Side-chain edits in a minibinder against a Rhizobium GFA family protein

The target was a GFA family protein from Rhizobium, possibly a single domain of it.

Target sequence: MDDKSENSATRRLRGGCMCGAMTYEVADRFLYAINCHCSKCRRTTGSAFKPIAGVAPEDFSITTGKHRLFRHGDPDGIHDLHCQTCGALVYSWIAENGTVKVHVPMGTLIDPPSMKPSMHIFVASKAPWYEILDDLPQFDGFPT

Starting binder, 66 residues: QIKFTEQQLNFYIDMQAYQMVEEIREERKKDKKKGKLSNKELYAMYLEARAYIEEDMRKKGLVKPQ

Folding the sequences together gives this model.
């Protein structure tokens, strides 16, 4: 009598890189979503900011191309996973203080998430050519 | 003074708890007689910090009602 599909409100979102060699699936129950303006986020994406959705690792899985990832950063800590073929940043592994989270760059989601970014962080490093036009709270670094 | 939604609160608490645990870890490094904290110990400290910060924020009325 268990029917998981009828009792589960959590839908699965598809995402992936630019070329399709690397795809993932993630549960639509992100822990948070934020816009990060730090210099690392700007440089690794080539964008004015990185819209990041944080999720528990058990809610995220690679569906295609697991062996075609390029890793940049600390293998035992925080590192970025790029598609080896097209270079797109697909997700980040955040291992800190005995916990692990996956950060999904929201631009790689194919299916729209229910959660939207709720704040801007590291605005002290904001690109000088970009203007924030929304009403979200802004913090120079992490929220204080 | 900003009042946080539950999503904003969750991110704020996470970052503050991380910062508190990092400060303890850095202070512990200064004492060469003490060993490294295990991942289990770090996680326990993180959970305690989260609970403390959440209680404090709610008592101060810094969280929007649902």
């Amino acid at each position: 009598m268990d029917d998981k599909s009828e009792n589960s409100a959590t839908r699965r979102l598809r995402g992936g890189c630019m070329c399709g060699a690397m795809t993932y699936e993630v549960a639509d129950r992100f822990l948070y979503a934020i816009n990060c303006h730090c210099s690392k986020c700007r440089r690794t994406t080539g964008s004015a900011f990185k819209p990041i959705a944080g999720v528990a690792p058990e809610d995220f899985s690679i569906t295609t191309g697991k062996h075609r990832l390029f890793r940049h950063g600390d293998p035992d800590g925080i590192h970025d996973l790029h598609c080896q073929t097209c270079g797109a940043l697909v997700y980040s592994w955040i291992a800190e203080n005995g916990t692990v989270k996956v950060h999904v760059p929201m631009g790689t989601l194919i299916d729209p998430p229910s959660m939207k970014p709720s704040m801007h962080i590291f605005v002290a490093s904001k690109a000088p050519w970009y203007e924030i036009l929304d009403d979200l709270p802004q913090f120079d670094g992490f929220p204080t | 003074q900003i009042k946080f939604t539950e999503q904003q609160l969750n991110f704020y608490i996470d970052m503050q708890a991380y910062q508190m645990v990092e400060e303890i870890r850095e202070e512990r490094k200064k004492d060469k007689k003490k060993g490294k904290l295990s991942n289990k110990e770090l996680y326990a400290m993180y959970l305690e910090a989260r609970a403390y910060i959440e209680e404090d924020m709610r008592k101060k009325g810094l969280v929007k009602p649902q």

Every structure and outcome here was computed, and none was confirmed by experiment.

The starting design lay mainly along its first helix. Binder F11 sat among target Y32, I34, M119, I121, F142 and P143. Binder Q7, Q8, N10 and Q16 hydrogen-bonded to target backbone, and D14 formed a salt bridge with target K101. The far end of helix 1 joined helix 2 against target residues E96 to T99. Each trial was compared with the parent, the best design up to that point.

1. Q8T/Y12H/L42A was predicted to diminish binding. In helix 1, Q8 had hydrogen-bonded to the backbone of target S118 and Y12 had rested on target P143 and T144, while L42 in helix 2 met target N97. All three replacements were smaller and may have fallen short, but the variant could not be placed reliably.

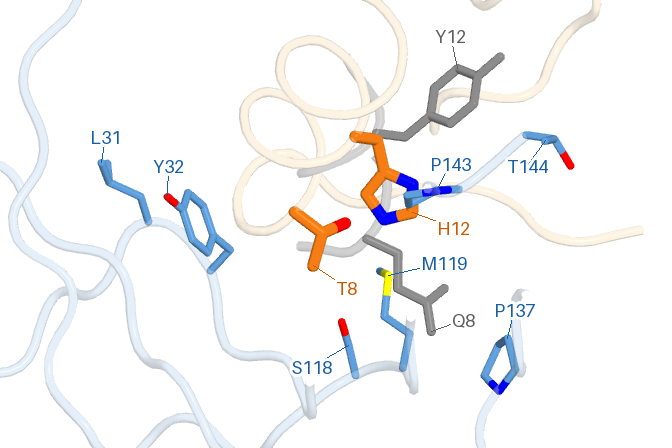
Q8T and Y12H near target S118, M119, P143 and T144, with old side chains gray, new ones orange and target residues blue. These views use one predicted model apiece and draw its polar contacts as dashes; the text counts only contacts that most of the models share.

2. Q7S alone weakened the modelled interaction. This helix 1 glutamine had touched target Y32 and M115 and hydrogen-bonded to target S118 and the backbone of A33 and K116. Serine is probably too short to span those partners, though no dependable pose emerged to show it.

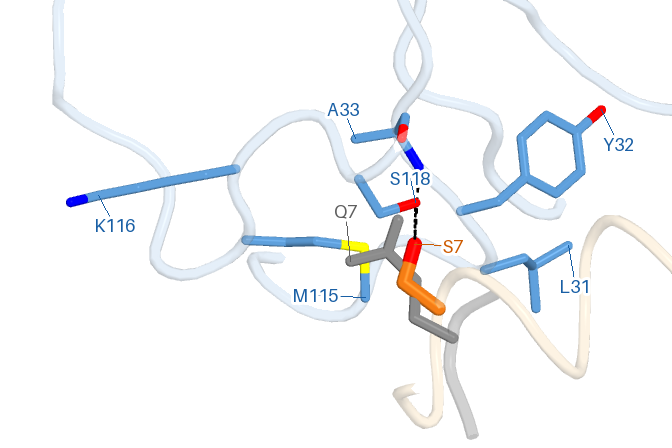
Q7S beside target Y32, A33, M115, K116 and S118.

3. Q7S/V21T/Y46F was also predicted to bind worse. Besides shortening Q7, it put a hydroxyl on V21, which faced target N97 from helix 1, and removed one from Y46, which faced target T99 from helix 2. The placement was uncertain, and Q7S alone could have accounted for the decline.

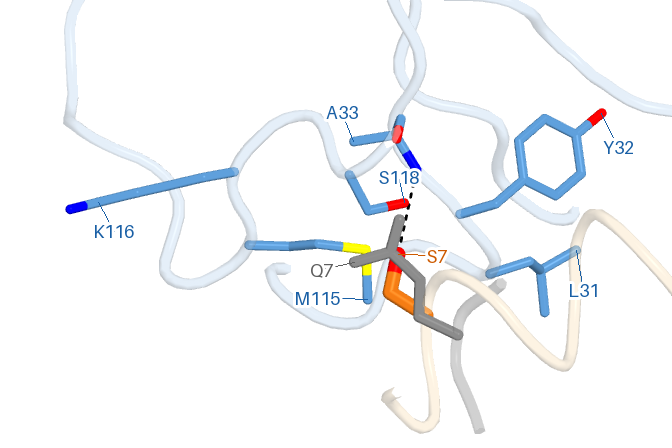
Q7S with target A33, K116 and S118.

4. Y12W/Y43K was predicted to bind more weakly. It enlarged the ring lying against target P143 and T144, and replaced a helix 2 ring beside target T99 with a flexible, charged chain. Without a trustworthy pose, the two effects could not be separated.

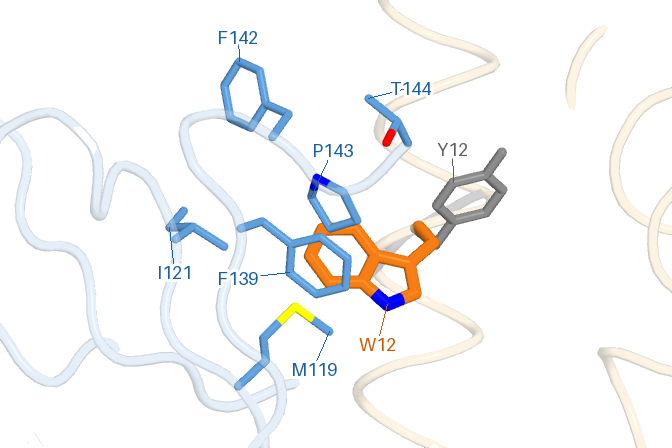
Y12W, overlaid on the earlier design's pose, near target F142, P143 and T144.

5. Q7S/L62R was predicted to boost binding and became the parent. S7 kept only the contact with target M115. In the binder's C-terminal loop, however, arginine hydrogen-bonded to the backbone of target T144, where leucine had found no lasting partner. Since Q7S alone had lost ground, the gain pointed to L62R, whose long, positive side chain suits the target's chain end. Binder Y43 also gained a backbone-to-backbone hydrogen bond with target N97.

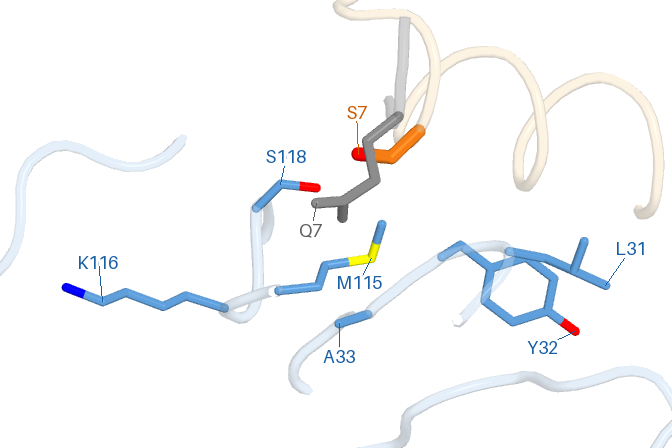
Q7S among target Y32, M115, K116 and S118.

6. With F11M/L42V/Y46R, the modelled interaction got far weaker and the pose became unreliable. F11 had filled the hydrophobic patch around target I34, M119 and I121, which methionine may cover less well than a broad ring. The helix 2 edits also shortened L42 beside target N97 and put a positive charge near target K101, so the cause was unresolved.

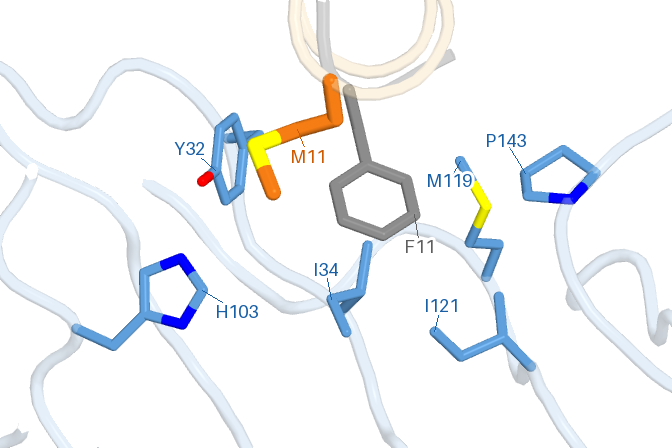
F11M, overlaid on the earlier design's pose, among target Y32, I34, M119, I121 and P143.

7. N39L/Y46F was predicted to diminish binding. In helix 2, N39 had only grazed target G98, whereas Y46 lay against target N97 and T99 and, in this parent, hydrogen-bonded to target K101. Phenylalanine cannot make that bond, a plausible cost, although the new contacts could not be established.

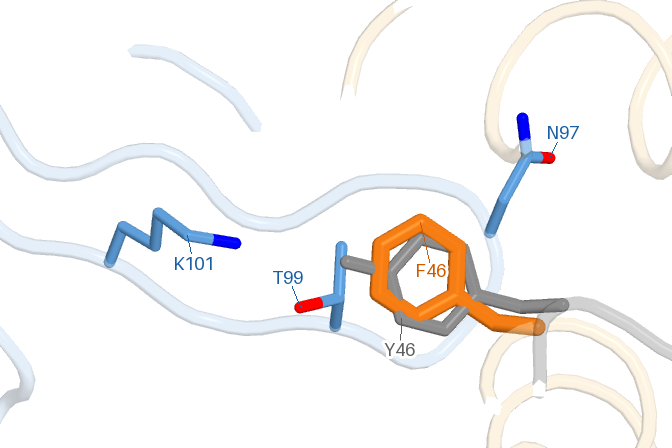
Y46F near target N97, T99 and K101.

8. Y12W/V21T was predicted to bind much worse, with no credible placement. Tryptophan may have been too bulky for the tyrosine's seat on target P143 and T144. Alternatively, threonine may have spoiled the nonpolar contact that valine made with target N97.

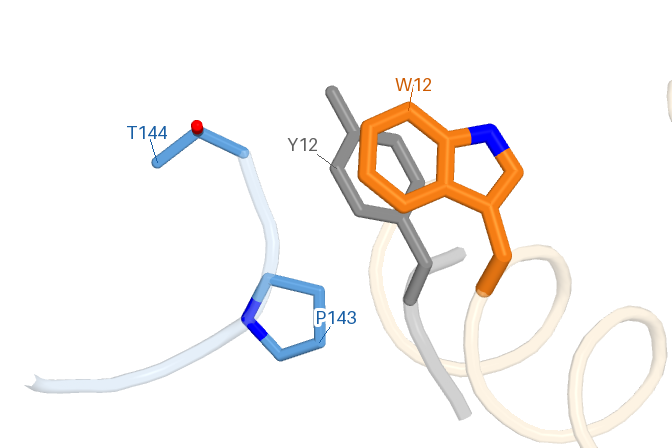
Y12W next to target P143 and T144.

9. Y46F by itself sharply weakened the modelled interaction and left the pose in doubt. The only thing removed was the hydroxyl that bonded to target K101, which suggested that this parent relied on that bond to hold helix 2 in place.

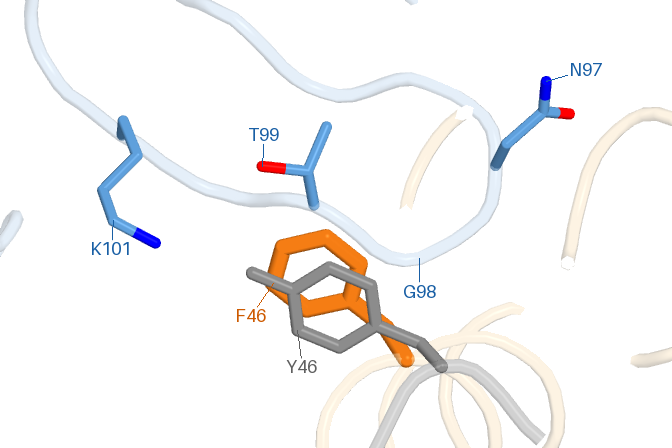
Y46F beside target N97, G98, T99 and K101.

10. I2Q was predicted to bind more weakly. In the binder's N-terminal loop, isoleucine had nestled against target P137 and F139, whereas glutamine merely brushed F139. A polar amide probably suited these nonpolar rings poorly. Farther away, binder Y43 and Y46 lost contacts with target N97.

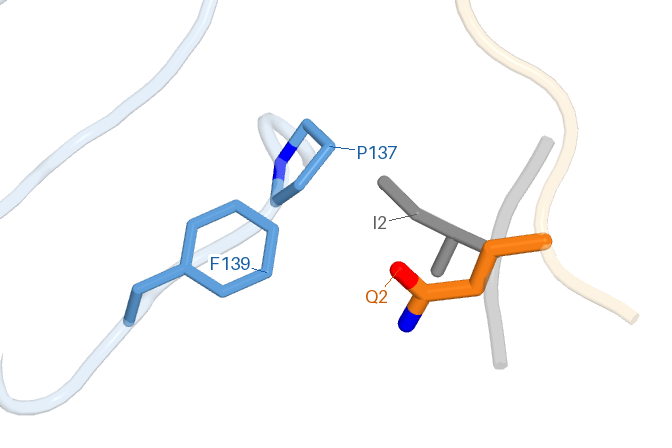
I2Q with target P137 and F139.

11. E22N/L42Q/Y46F was predicted to bind more tightly and was carried forward. N22 in helix 1 lightly touched target E96 and N97, Q42 kept leucine's contact with target N97, and F46 stayed against target N97 and T99 without the K101 bond. Binder Q19 also gained contact with target F142. Because Y46F alone had been costly, one or both new amides apparently compensated. Removing a negative charge near target E96 may have helped, but the contacts did not settle it.

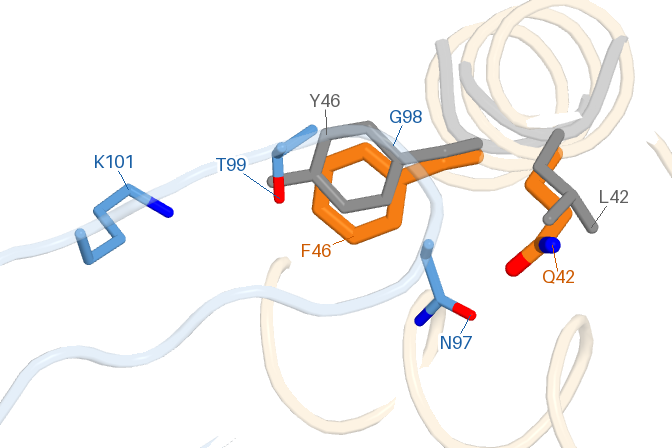
Y46F and L42Q around target N97, T99 and K101.

12. Y18N strengthened the modelled interaction and gave the next parent. The helix 1 tyrosine had touched and hydrogen-bonded to target E96. Asparagine kept both interactions and added hydrogen bonds to target N97, one involving backbone, while binder N22 now bonded to N97 too. A compact amide, able to donate and accept, seemed to fit this polar turn better than a large ring.

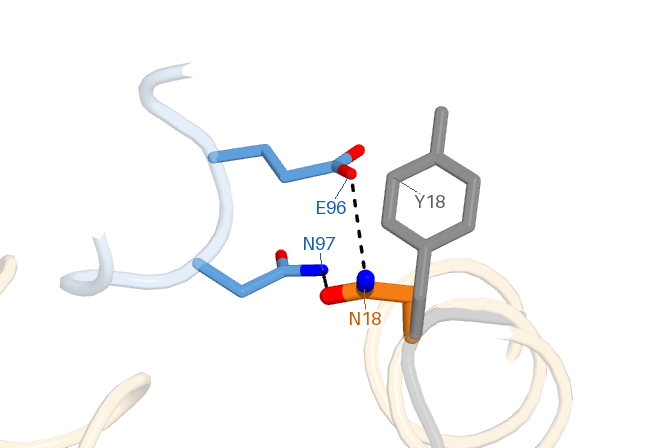
Y18N facing target E96 and N97.

13. N18V/V21A/R62T was predicted to diminish binding greatly, and no reliable pose was found. Valine could not reproduce the side-chain hydrogen bonds of N18 to target E96 and N97, alanine offered N97 less surface, and threonine lacked arginine's reach toward target T144. Any of these could have contributed.

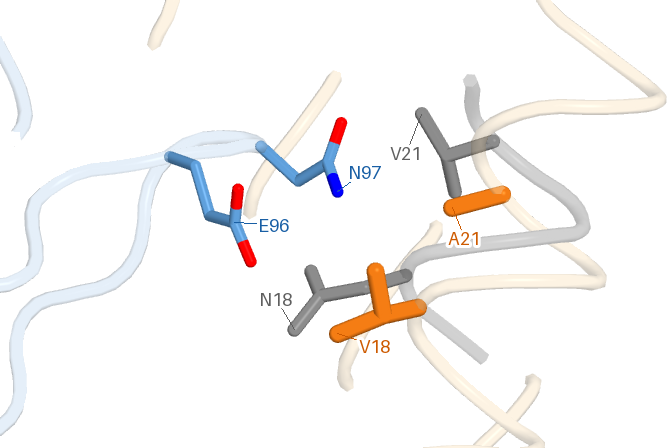
N18V and V21A beside target E96 and N97.

14. M15Y/R62M was predicted to bind far more weakly. Tyrosine in helix 1 still met target F142, as methionine had, but M62 lost the hydrogen bond to target T144 and made no stable contact. Binder I2 also slipped off target P137. The lost arginine bond was a likely cause, though the bulk of Y15 could have shared responsibility.

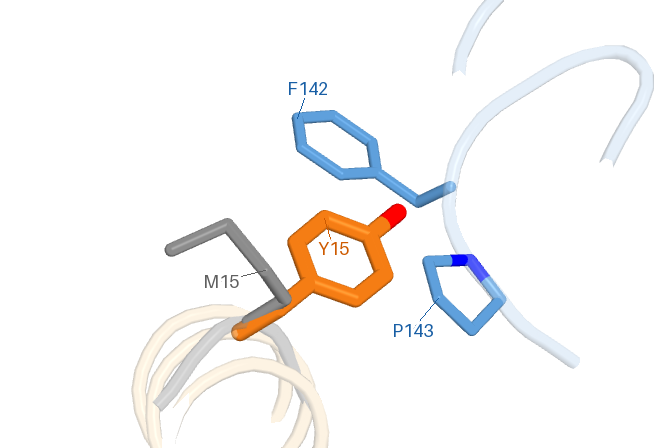
M15Y against target F142 and P143.

15. Under V21L/F46L/R62E, the modelled interaction got much weaker and the binder's position was uncertain. The edits enlarged the side chain against target N97, removed the ring against target T99, and reversed the charge near target T144. Glutamate could not donate arginine's hydrogen bond, but its share of the loss was unknown.

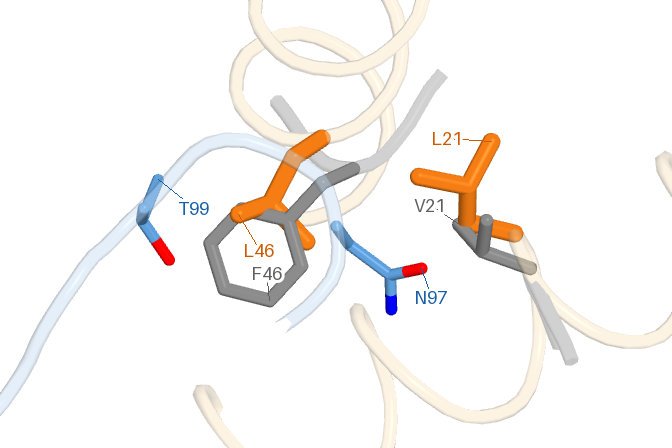
F46L and V21L near target N97 and T99.

16. M15V/Q16H was predicted to bind better, and both helix 1 edits were kept. The smaller valine preserved the contact with target F142. Histidine hydrogen-bonded to the backbone of target P143, which Q16 only skimmed in this parent. A more rigid donor may have held that bond better, although neither edit was tested alone.

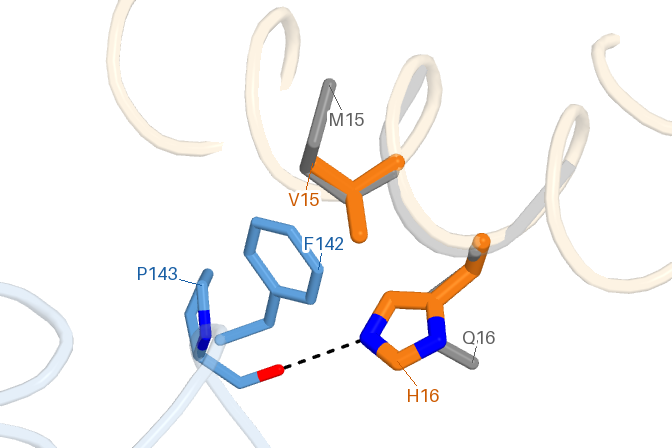
M15V and Q16H alongside target F142 and P143.

17. N39L/Y43K/A49K, all in helix 2, was predicted to boost binding and became the parent. Leucine settled against target G98, where asparagine had made only glancing contact. K43 retained tyrosine's contacts with target G98 and T99 and its backbone bond to N97, so a ring was apparently dispensable there. Position 49 had no persistent target contact before or after, and binder F4 regained contact with target P143. Closer packing at G98 was a possible, unisolated explanation.

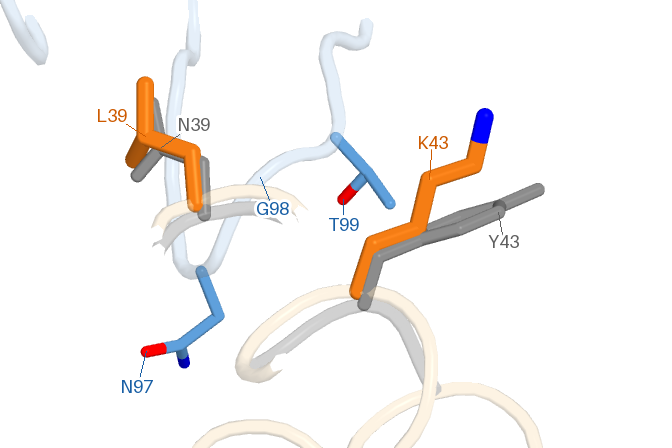
Y43K and N39L along target N97, G98 and T99.

18. Y12W/V21T, repeated on this parent, was again predicted to bind much worse. This time the pose shifted. W12 left target T144 and reached I34, M119, I121 and F142, the patch that binder F11 had occupied, while T21 hardly met target N97. Binder F11 gained target H103, S7 traded target M115 for L31, and F4 lost target F139 and P143. The larger ring may have pulled helix 1 out of register, though V21T could also have contributed.

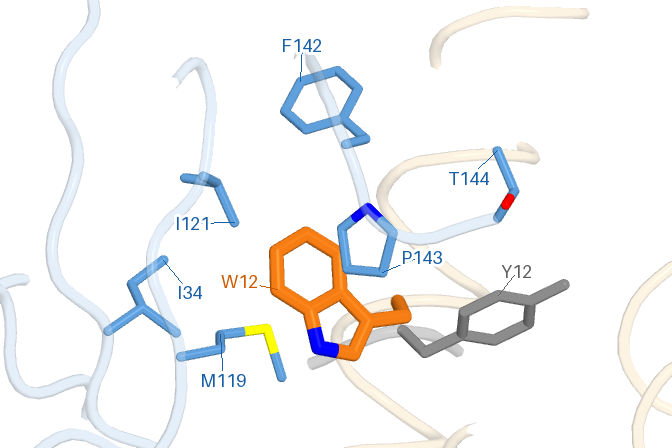
Y12W among target I34, M119, I121, F142 and P143.

The best design was that of trial 17, carrying Q7S/M15V/Q16H/Y18N/E22N/N39L/L42Q/Y43K/Y46F/A49K/L62R. It was predicted to bind far better than the start, and its interface was modelled with confidence.

Final binder: QIKFTESQLNFYIDVHANQMVNEIREERKKDKKKGKLSLKEQKAMFLEKRAYIEEDMRKKGRVKPQ

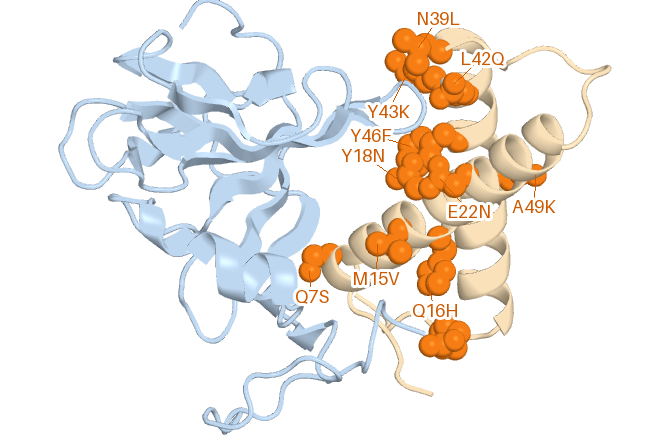
The whole final complex, with the target pale blue, the binder pale orange and side chains that differ from the start as orange spheres.

Against this target, the predictions favored a nonpolar center with hydrogen bonds around it. The best design kept binder F11 on the patch around target I34, M119 and I121, Y12 on target P143 and T144, and hydrophobic I2 and F4 by target F139. Binder Q8 and N10 bonded to target backbone, and D14 paired with target K101, though these were retained rather than tested singly.

At the target's C-terminal end, the predictions favored hydrogen-bond donors, arginine at binder position 62 and histidine at 16, the latter together with valine at 15. Around target E96 and N97 they favored amides, most clearly N18, supported by N22 and Q42, with V21, L39 and a ring at 46 supplying packing.

They disfavored polar glutamine at binder position 2 and every combination that introduced W12, replaced V21 or removed R62. Q7S and Y46F were each predicted to weaken binding alone and survived only alongside other edits, so those hydrogen bonds were best given up only with compensation elsewhere.